The target is a DUF6984 family protein from Acetobacteraceae.

Target sequence: MRIINNYELYFCKILYSAIPMSMDVSGNQFVWVVNQEMGSIRADYCTIYSPVHAVSTCETKDIDETPVVITLLLTKKNKFGELDFWKVNDEPIKNFFYLMENVEGSKNR

Starting nanobody, numbered sequentially along the chain: EVQLVESGGGVVQPGGSLRLSCAASGFTISDYIMYWYRQAAGIERELIASIGSFGDTYYVDSVKGRFTISRDNSENTMYLQMNSLRAEDTGLYYCAKDPIGEERPSGTRRRDLLVWGQGTLVTVSS

A model of the two together, with the target as the first chain:
Amino acid sequence: MRIINNYELYFCKILYSAIPMSMDVSGNQFVWVVNQEMGSIRADYCTIYSPVHAVSTCETKDIDETPVVITLLLTKKNKFGELDFWKVNDEPIKNFFYLMENVEGSKNR
Amino acid sequence: EVQLVESGGGVVQPGGSLRLSCAASGFTISDYIMYWYRQAAGIERELIASIGSFGDTYYVDSVKGRFTISRDNSENTMYLQMNSLRAEDTGLYYCAKDPIGEERPSGTRRRDLLVWGQGTLVTVSS
């Protein structure tokens, strides 16, 4: 368990901008890494069993040009639940800072 | 109801060409990331190409330069143009759609939530 980092917050800001809810995650949020290959995180008040639902996505790419889909998921109470990173070839993400430079925008789900 | 229907598969000689179609209904294809996967006998489905909602394309190395993914938004249809076909390209070809707003069960990978078509068979043989 650790505090959320700056690139994770960056993507949260982008993804929350596409939905009508106020961003309820800050730099003080504790998180679990729930996918070591992709670096997906959950809020500390979520277990791996806590249900979450997708509300927003954005598209970017890794340094090898492979698409990465980033998804904001909320709890049943619409609090920050999960930030999911998925590299579409299922290989580990090589450079998280590169992801920030290539964002194509976000879409409400 | 979301549906994806693949067509255009068939038997072709090595070096030949085929064009696959993925007709979509129940959603607007350009709003989502769309994928082509293939499955050879005894192997898990493998990604071969994707087209992002903003139009960016991606190909795995084994098909790059030979296959072209595209879409026609007026027909709500995605295509895969396959050139210079090889025997190892034989398999079932599936189109897939990025999932819609689904509740995510524990331990589920996003790829396991894709919406799939029925597949179309491509056989490359002499």
């Amino acid at each position: 368990m650790r505090i959320i980092n700056n690139y994770e917050l960056y993507f949260c800001k982008i993804l929350y901008s596409a939905i009508p809810m106020s961003m309820d995650v800050s730099g003080n949020q504790f998180v679990w890494v729930v996918n070591q290959e992709m670096g997906s995180i959950r809020a500390d008040y979520c277990t791996i069993y806590s249900p979450v639902h997708a509300v927003s996505t954005c598209e970017t790419k890794d340094i090898d040009e492979t698409p990465v889909v980033i998804t904001l998921l909320l709890t049943k109470k619409n609090k920050f639940g999960e930030l999911d990173f998925w590299k579409v070839n299922d290989e580990p993400i090589k450079n998280f800072f590169y992801l920030m430079e290539n964002v194509e925008g976000s879409k409400n789900r | 109801e979301v549906q994806l229907v693949e067509s255009g598969g068939g038997v072709v000689q090595p070096g030949g060409s085929l064009r696959l179609s993925c007709a979509a209904s129940g959603f607007t294809i350009s709003d989502y990331i769309m994928y082509w996967y293939r499955q050879a006998a005894g192997i898990e489905r493998e990604l071969i190409a994707s087209i992002g909602s903003f139009g960016d394309t991606y190909y795995v190395d084994s098909v790059k330069g030979r296959f072209t993914i595209s879409r026609d938004n007026s027909e709500n249809t995605m295509y895969l143009q396959m050139n210079s076909l090889r025997a190892e390209d034989t398999g079932l070809y599936y189109c897939a759609k990025d999932p819609i707003g689904e509740e995510r069960p524990s331990g589920t990978r996003r790829r396991d939530l894709l919406v799939w078509g029925q597949g179309t068979l491509v056989t490359v043989s002499s």

Every structure here, and every gain, loss or tie, is a computational estimate rather than a measurement.

The first trial puts serine in place of the binder's Tyr58, a CDR2 residue that rests against target Thr66, Pro67 and Val88. The substitution is disfavored by the calculation. Serine reaches only Pro67, which suggests that this largely nonpolar patch needs the breadth of the ring to cover it.

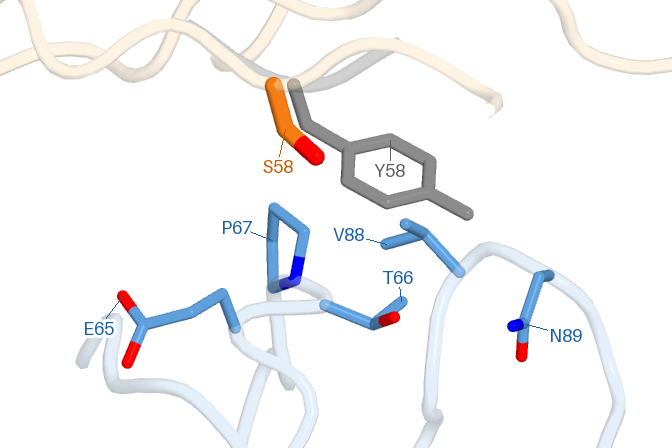
Serine in place of Tyr58 near target Thr66, Pro67 and Val88, with the old side chain gray, the new one orange and target residues blue. Throughout, dashed lines are the polar contacts of just the one model drawn; some don't hold up in repeat predictions, and the text doesn't count them.

Trial 2 combines leucine in place of Ser53 in CDR2 with tyrosine in place of Arg104 in CDR3. The serine hydrogen-bonds to target Glu59 and Lys107, and the arginine forms salt bridges with target Glu82 and Asp84. The pair underperforms the starting design in silico. Leu53 keeps a backbone hydrogen bond to Glu59 but has no hydroxyl for the others, while Tyr104 trades the salt bridges for a main-chain bond to target Val52. Either loss could be responsible.

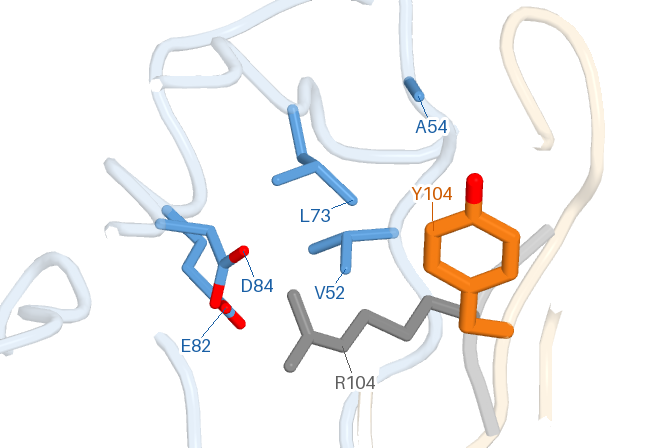
Tyrosine in place of Arg104, with target Val52, Glu82 and Asp84.

Trial 3 tests tyrosine in place of Arg104 alone, again removing the partner of target Glu82 and Asp84. The calculation finds little difference, and the starting design stays. Tyrosine now lies against target Leu73. The salt bridges appear replaceable, so the previous setback probably arises from Leu53 or from the combination.

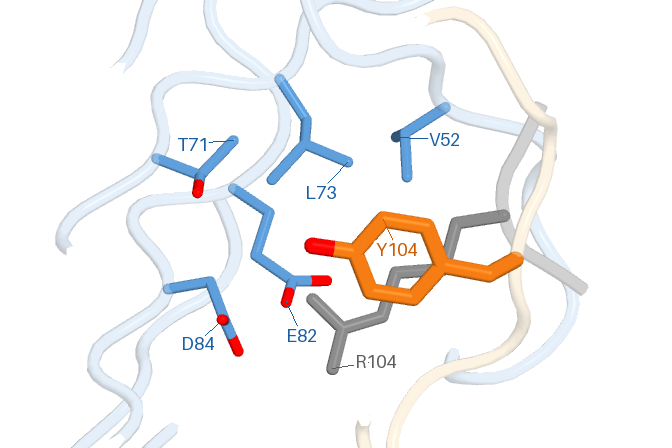
Tyrosine in place of Arg104, with target Leu73, Glu82 and Asp84.

Trial 4 has leucine in place of Phe54 in CDR2 and serine in place of Asp98 in CDR3. The ring leans on target Glu104 and Lys107, and the aspartate pairs with target Arg109. The calculation disfavors the result. Leu54 touches only Glu104, and Ser98 has no lasting partner. Reduced packing and the missing salt bridge are both plausible causes.

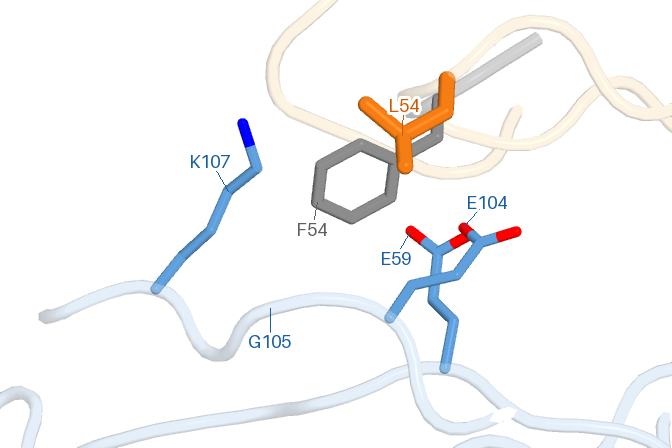
Leucine in place of Phe54, beside target Glu104 and Lys107.

In trial 5, tyrosine in place of Arg104 is joined by glutamate in place of Arg111. These CDR3 arginines both meet target acids, Arg111 through a salt bridge to Asp90. The variant underperforms severely in silico and cannot be placed reliably on the target. Since Tyr104 alone is neutral, Glu111 is implicated, probably because it turns attraction to Asp90 into repulsion.

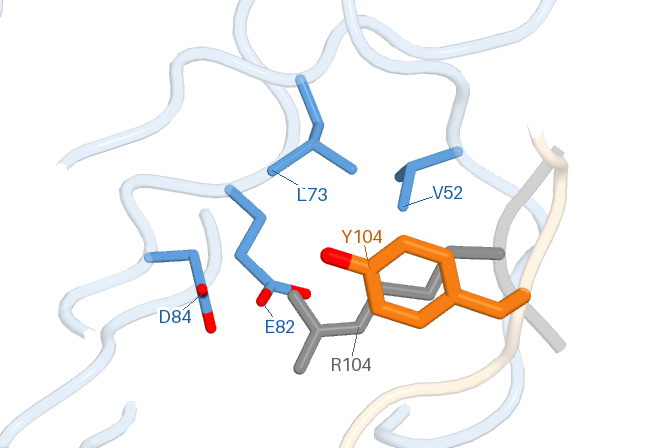
Tyrosine in place of Arg104, shown with target Val52, Leu73, Glu82 and Asp84.

Trial 6 puts glycine in place of Tyr58, the ring over target Thr66, Pro67 and Val88. This is strongly disfavored by the calculation, which yields no trustworthy arrangement of the complex. Glycine leaves no side chain to cover the patch and may also loosen the binder's backbone.

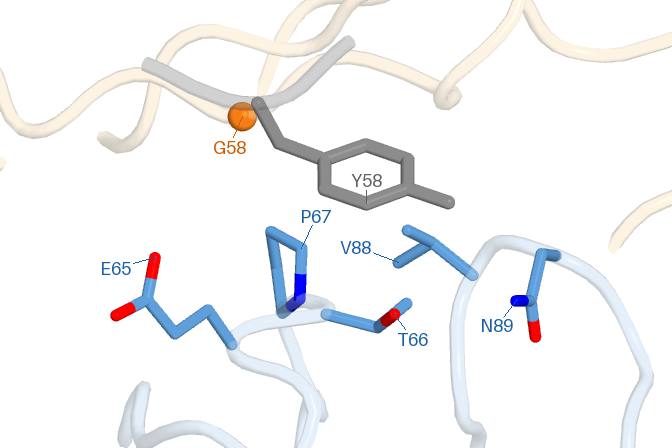
Glycine in place of Tyr58, near target Thr66, Pro67 and Val88.

Trial 7 offers the same target patch lysine in place of Tyr58. In silico it underperforms by a wide margin, and its binding geometry is uncertain. A long, flexible, charged chain seems no substitute for the ring, even with target Glu65 nearby. Together, the three replacements suggest a need for a broad, flat packing surface.

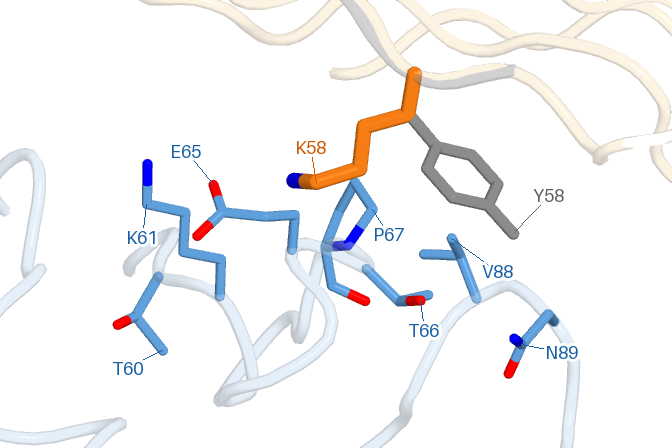
Lysine in place of Tyr58, laid onto the earlier design's pose near target Glu65, Thr66, Pro67 and Val88.

Trial 8 introduces aspartate in place of Gly52 in CDR2, which grazes target Glu59, and valine in place of Asp98, the partner of target Arg109. The calculation disfavors the pair heavily and gives no dependable contacts. Asp52 may crowd and repel Glu59, and valine cannot form a salt bridge, but the two effects cannot be separated.

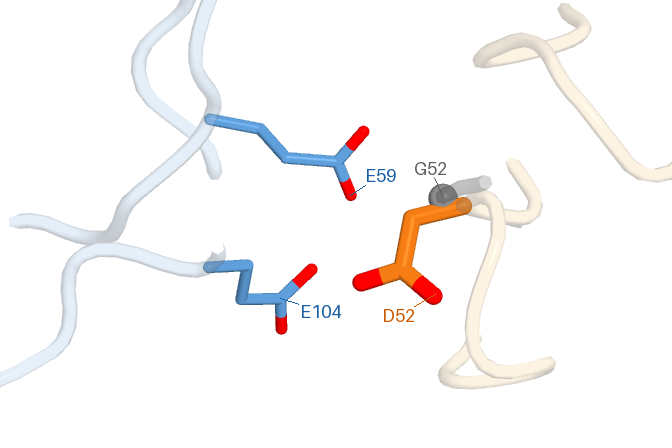
Aspartate in place of Gly52, with target Glu59 and Glu104.

Trial 9 pairs leucine in place of Tyr35, a CDR1 residue lying against target Trp86 and Val88, with tyrosine in place of Arg104, the partner of target Glu82 and Asp84. The variant outperforms the starting design in silico and becomes the best design so far. Leu35 keeps both neighbors, and Tyr104 meets target Leu73. Among other shifts, binder Asp98 settles against Trp86, and binder Tyr58 exchanges target Val88 for Glu65. As Tyr104 alone is neutral, leucine is the likely contributor, perhaps because its smaller size allows a closer fit around Trp86.

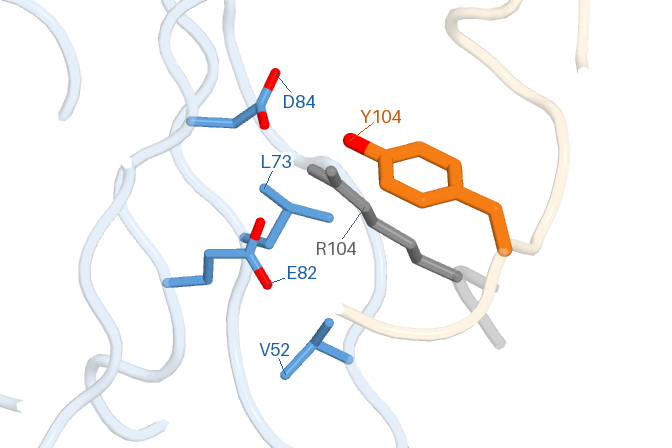
Tyrosine in place of Arg104, among target Val52, Leu73, Glu82 and Asp84.

On this new background, trial 10 puts arginine in place of Ser53, which hydrogen-bonds to target Glu59 and Lys107, and phenylalanine in place of CDR3 Ser106, which touches target Arg42 and Ile48. The combination is disfavored by the calculation. Arg53 gains a salt bridge to Glu59 and hydrogen bonds to target Thr57 but gives up the bond to Lys107, and Phe106 retains only Ile48. Binder Phe54, Tyr58 and Asp98 each lose some contact, so the added bulk may unsettle the surrounding fit.

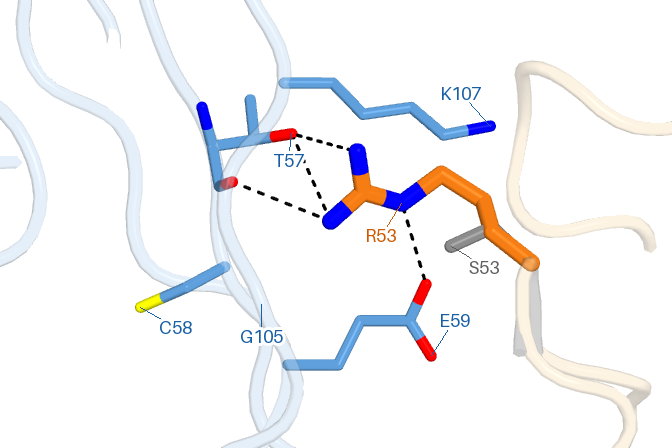
Arginine in place of Ser53, with target Thr57, Glu59 and Lys107.

Trial 11 has valine in place of Tyr32 in CDR1 and lysine in place of Arg110 in CDR3. The tyrosine now only brushes target Arg109, while the arginine pairs with target Asp84 and lies along Trp86. The result is a tie in silico, and neither substitution is kept. Both new residues reproduce these contacts, suggesting that either long, positive side chain can serve at position 110.

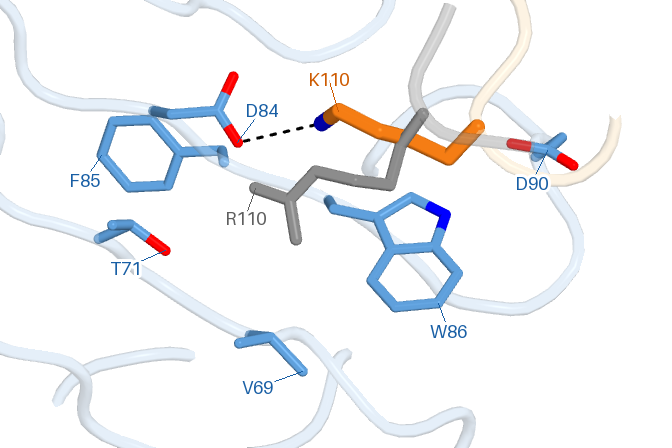
Lysine in place of Arg110, beside target Asp84 and Trp86.

Trial 12 puts serine in place of Asp56, a CDR2 residue whose negative charge sits close to target Glu104. The calculation favors the substitution, and it joins the best design so far. Ser56 hydrogen-bonds to Glu104, so the likely benefit is that a hydroxyl donor replaces a repelling charge. Binder Phe54 also gains contact with the target's Ser106, and the binder's own Ser106 bonds to target Glu82.

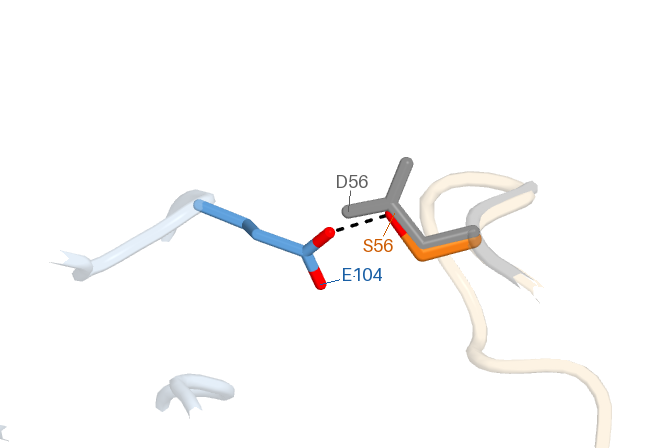
Serine in place of Asp56, opposite target Glu104.

In trial 13, leucine stands in place of Ile100, which projects from CDR3 onto target Thr57 and Arg109. The calculation is essentially indifferent, and isoleucine remains. Leucine keeps both neighbors and adds target Thr71, while binder Ser106 loses hydrogen bonds to target Arg42 and Glu82. The site seems to accept either hydrophobic isomer.

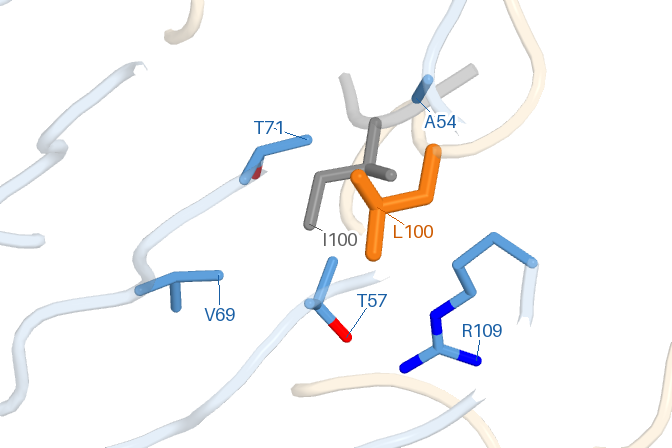
Leucine in place of Ile100, with target Thr57, Thr71 and Arg109.

Trial 14 puts arginine in place of Phe54, whose ring now spans target Glu59 and the strand from Glu104 to Lys107. The variant underperforms in silico. Arg54 touches only Glu104, hydrogen-bonding to its backbone. Although the nearby acids might seem to invite a positive charge, broad aromatic coverage of the strand appears to be worth more.

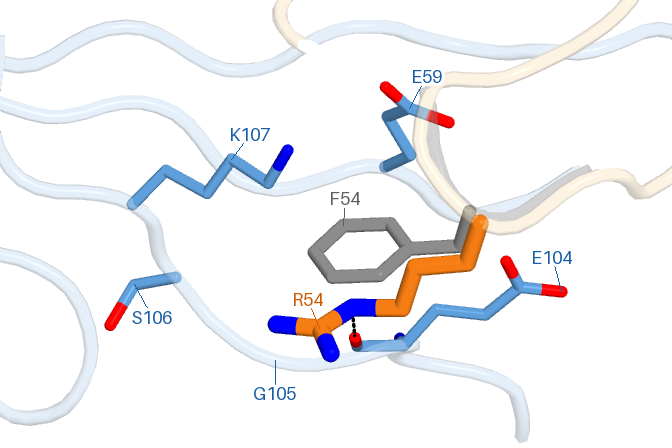
Arginine in place of Phe54, with target Glu59 and Glu104 through Lys107.

Trial 15 alters adjacent CDR2 residues, with arginine in place of Ser53, which bonds to target Glu59, and serine in place of Phe54, which covers the strand just described. The calculation disfavors them. Arg53 again engages target Thr57 and Glu59 but approaches the like charge of target Arg109, and Ser54 offers just a hydrogen bond to target Glu104. These polar contacts may not repay the lost ring and added repulsion.

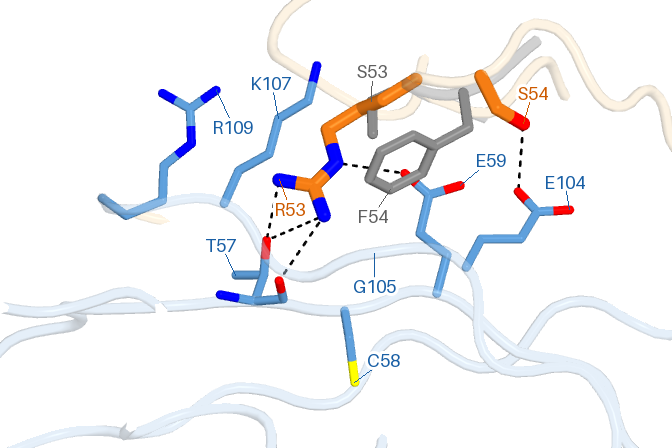
Arginine in place of Ser53 and serine in place of Phe54, near target Thr57, Glu59, Glu104 and Arg109.

Trial 16 puts valine in place of Glu102 and threonine in place of Pro105, two CDR3 residues without persistent target contacts. The pair is favored by the calculation, and both are carried forward. Val102 still has no regular partner and Thr105 merely skims target Val34, so the contacts do not explain the gain. A change in the loop's shape or charge is possible.

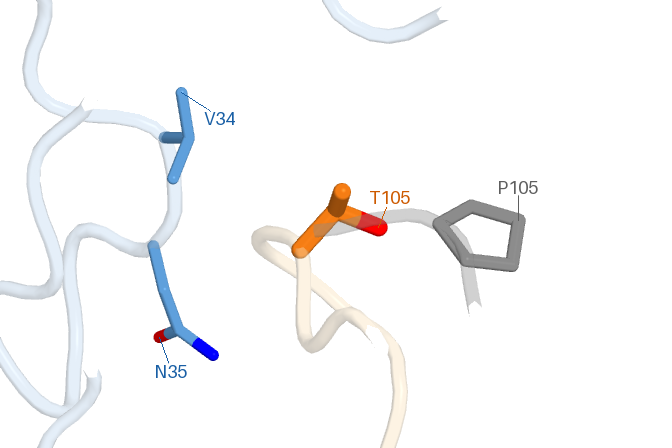
Threonine in place of Pro105 near target Val34 and Asn35, with the old binder laid onto the new pose.

Trial 17 combines arginine in place of Ser30, a CDR1 residue in faint contact with target Lys107, and asparagine in place of Asp98, which rests on target Trp86. In silico this underperforms the best design so far. Both positions keep their contacts, and binder Asp31 even gains a salt bridge to Lys107, leaving no evident cause at the interface.

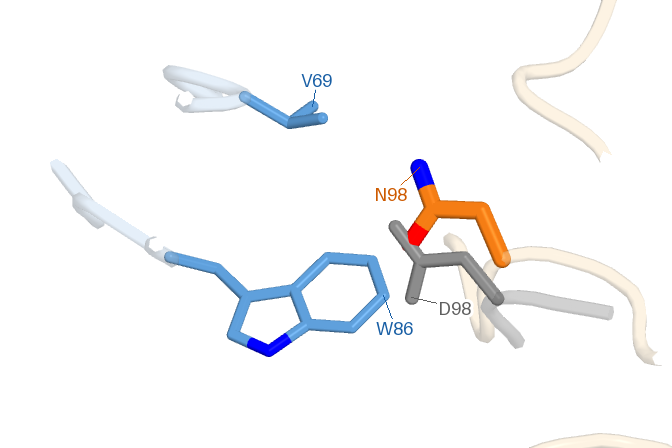
Asparagine in place of Asp98, with target Val69 and Trp86.

Trial 18 has aspartate in place of Tyr32, at the edge of target Arg109, and arginine in place of Ser53, which bonds to target Glu59 and touches Lys107. The pair is disfavored by the calculation. Asp32 finds no stable partner. Arg53 bonds to target Thr57 and Glu59, but both it and binder Phe54 lose Lys107. Arginine may be too large here, although it is never tested alone.

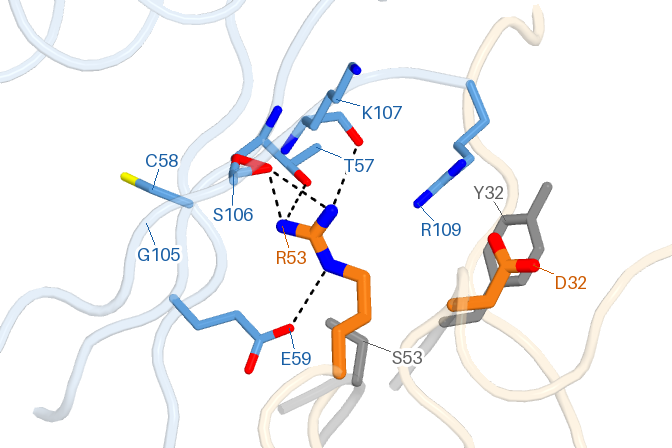
Arginine in place of Ser53 and aspartate in place of Tyr32, with target Thr57, Glu59, Lys107 and Arg109.

Trial 19 puts tyrosine back in place of Leu35, against target Trp86 and Val88. The reversal underperforms in silico, so leucine stays. Tyrosine touches the same residues, but binder Asp98 loses its contact with Trp86. This isolates the benefit of Leu35 and supports the inference that a smaller side chain lets its neighbors fit better.

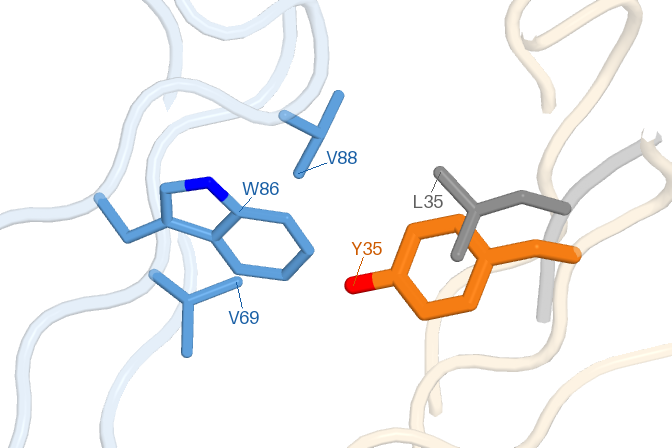
Tyrosine in place of Leu35, beside target Val69, Trp86 and Val88.

The best design overall is that of trial 16, which carries Leu35, Ser56, Val102, Tyr104 and Thr105. It far outperforms the starting nanobody in silico, and its interface is predicted with confidence.

Final sequence: EVQLVESGGGVVQPGGSLRLSCAASGFTISDYIMLWYRQAAGIERELIASIGSFGSTYYVDSVKGRFTISRDNSENTMYLQMNSLRAEDTGLYYCAKDPIGVEYTSGTRRRDLLVWGQGTLVTVSS

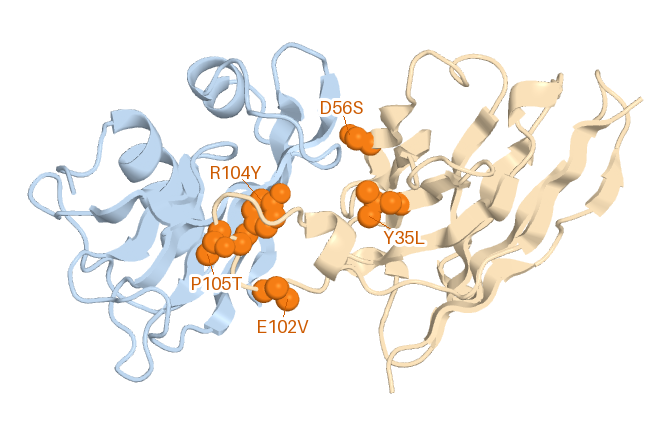
The whole final complex, with the target pale blue, the binder pale orange and the side chains that differ from the start as orange spheres.

The predictions favor a binder whose CDR2 presents two aromatic rings: Phe54 across the target strand from Glu104 to Lys107, and Tyr58 over target Glu65, Thr66 and Pro67. Beside them, small hydroxyl side chains at positions 53 and 56 suit target Glu59 and Glu104. Target Trp86 is the other center of the interface, surrounded by binder Leu35, Asp98, Arg110 and Leu114. Here leucine is preferred to tyrosine at 35, arginine or lysine at 110 can pair with target Asp84, and Arg111 suits target Asp90. Binder position 100 accepts isoleucine or leucine, and 104 accepts arginine or tyrosine, while Val102 and Thr105 are supported only as a pair.

The predictions argue against trading either CDR2 ring for a smaller or charged side chain, and against acids at binder positions 56, 111 and possibly 52, which face target acids. Enlarging Ser53 or replacing Asp98 is also disfavored in every combination tried, though neither is tested by itself.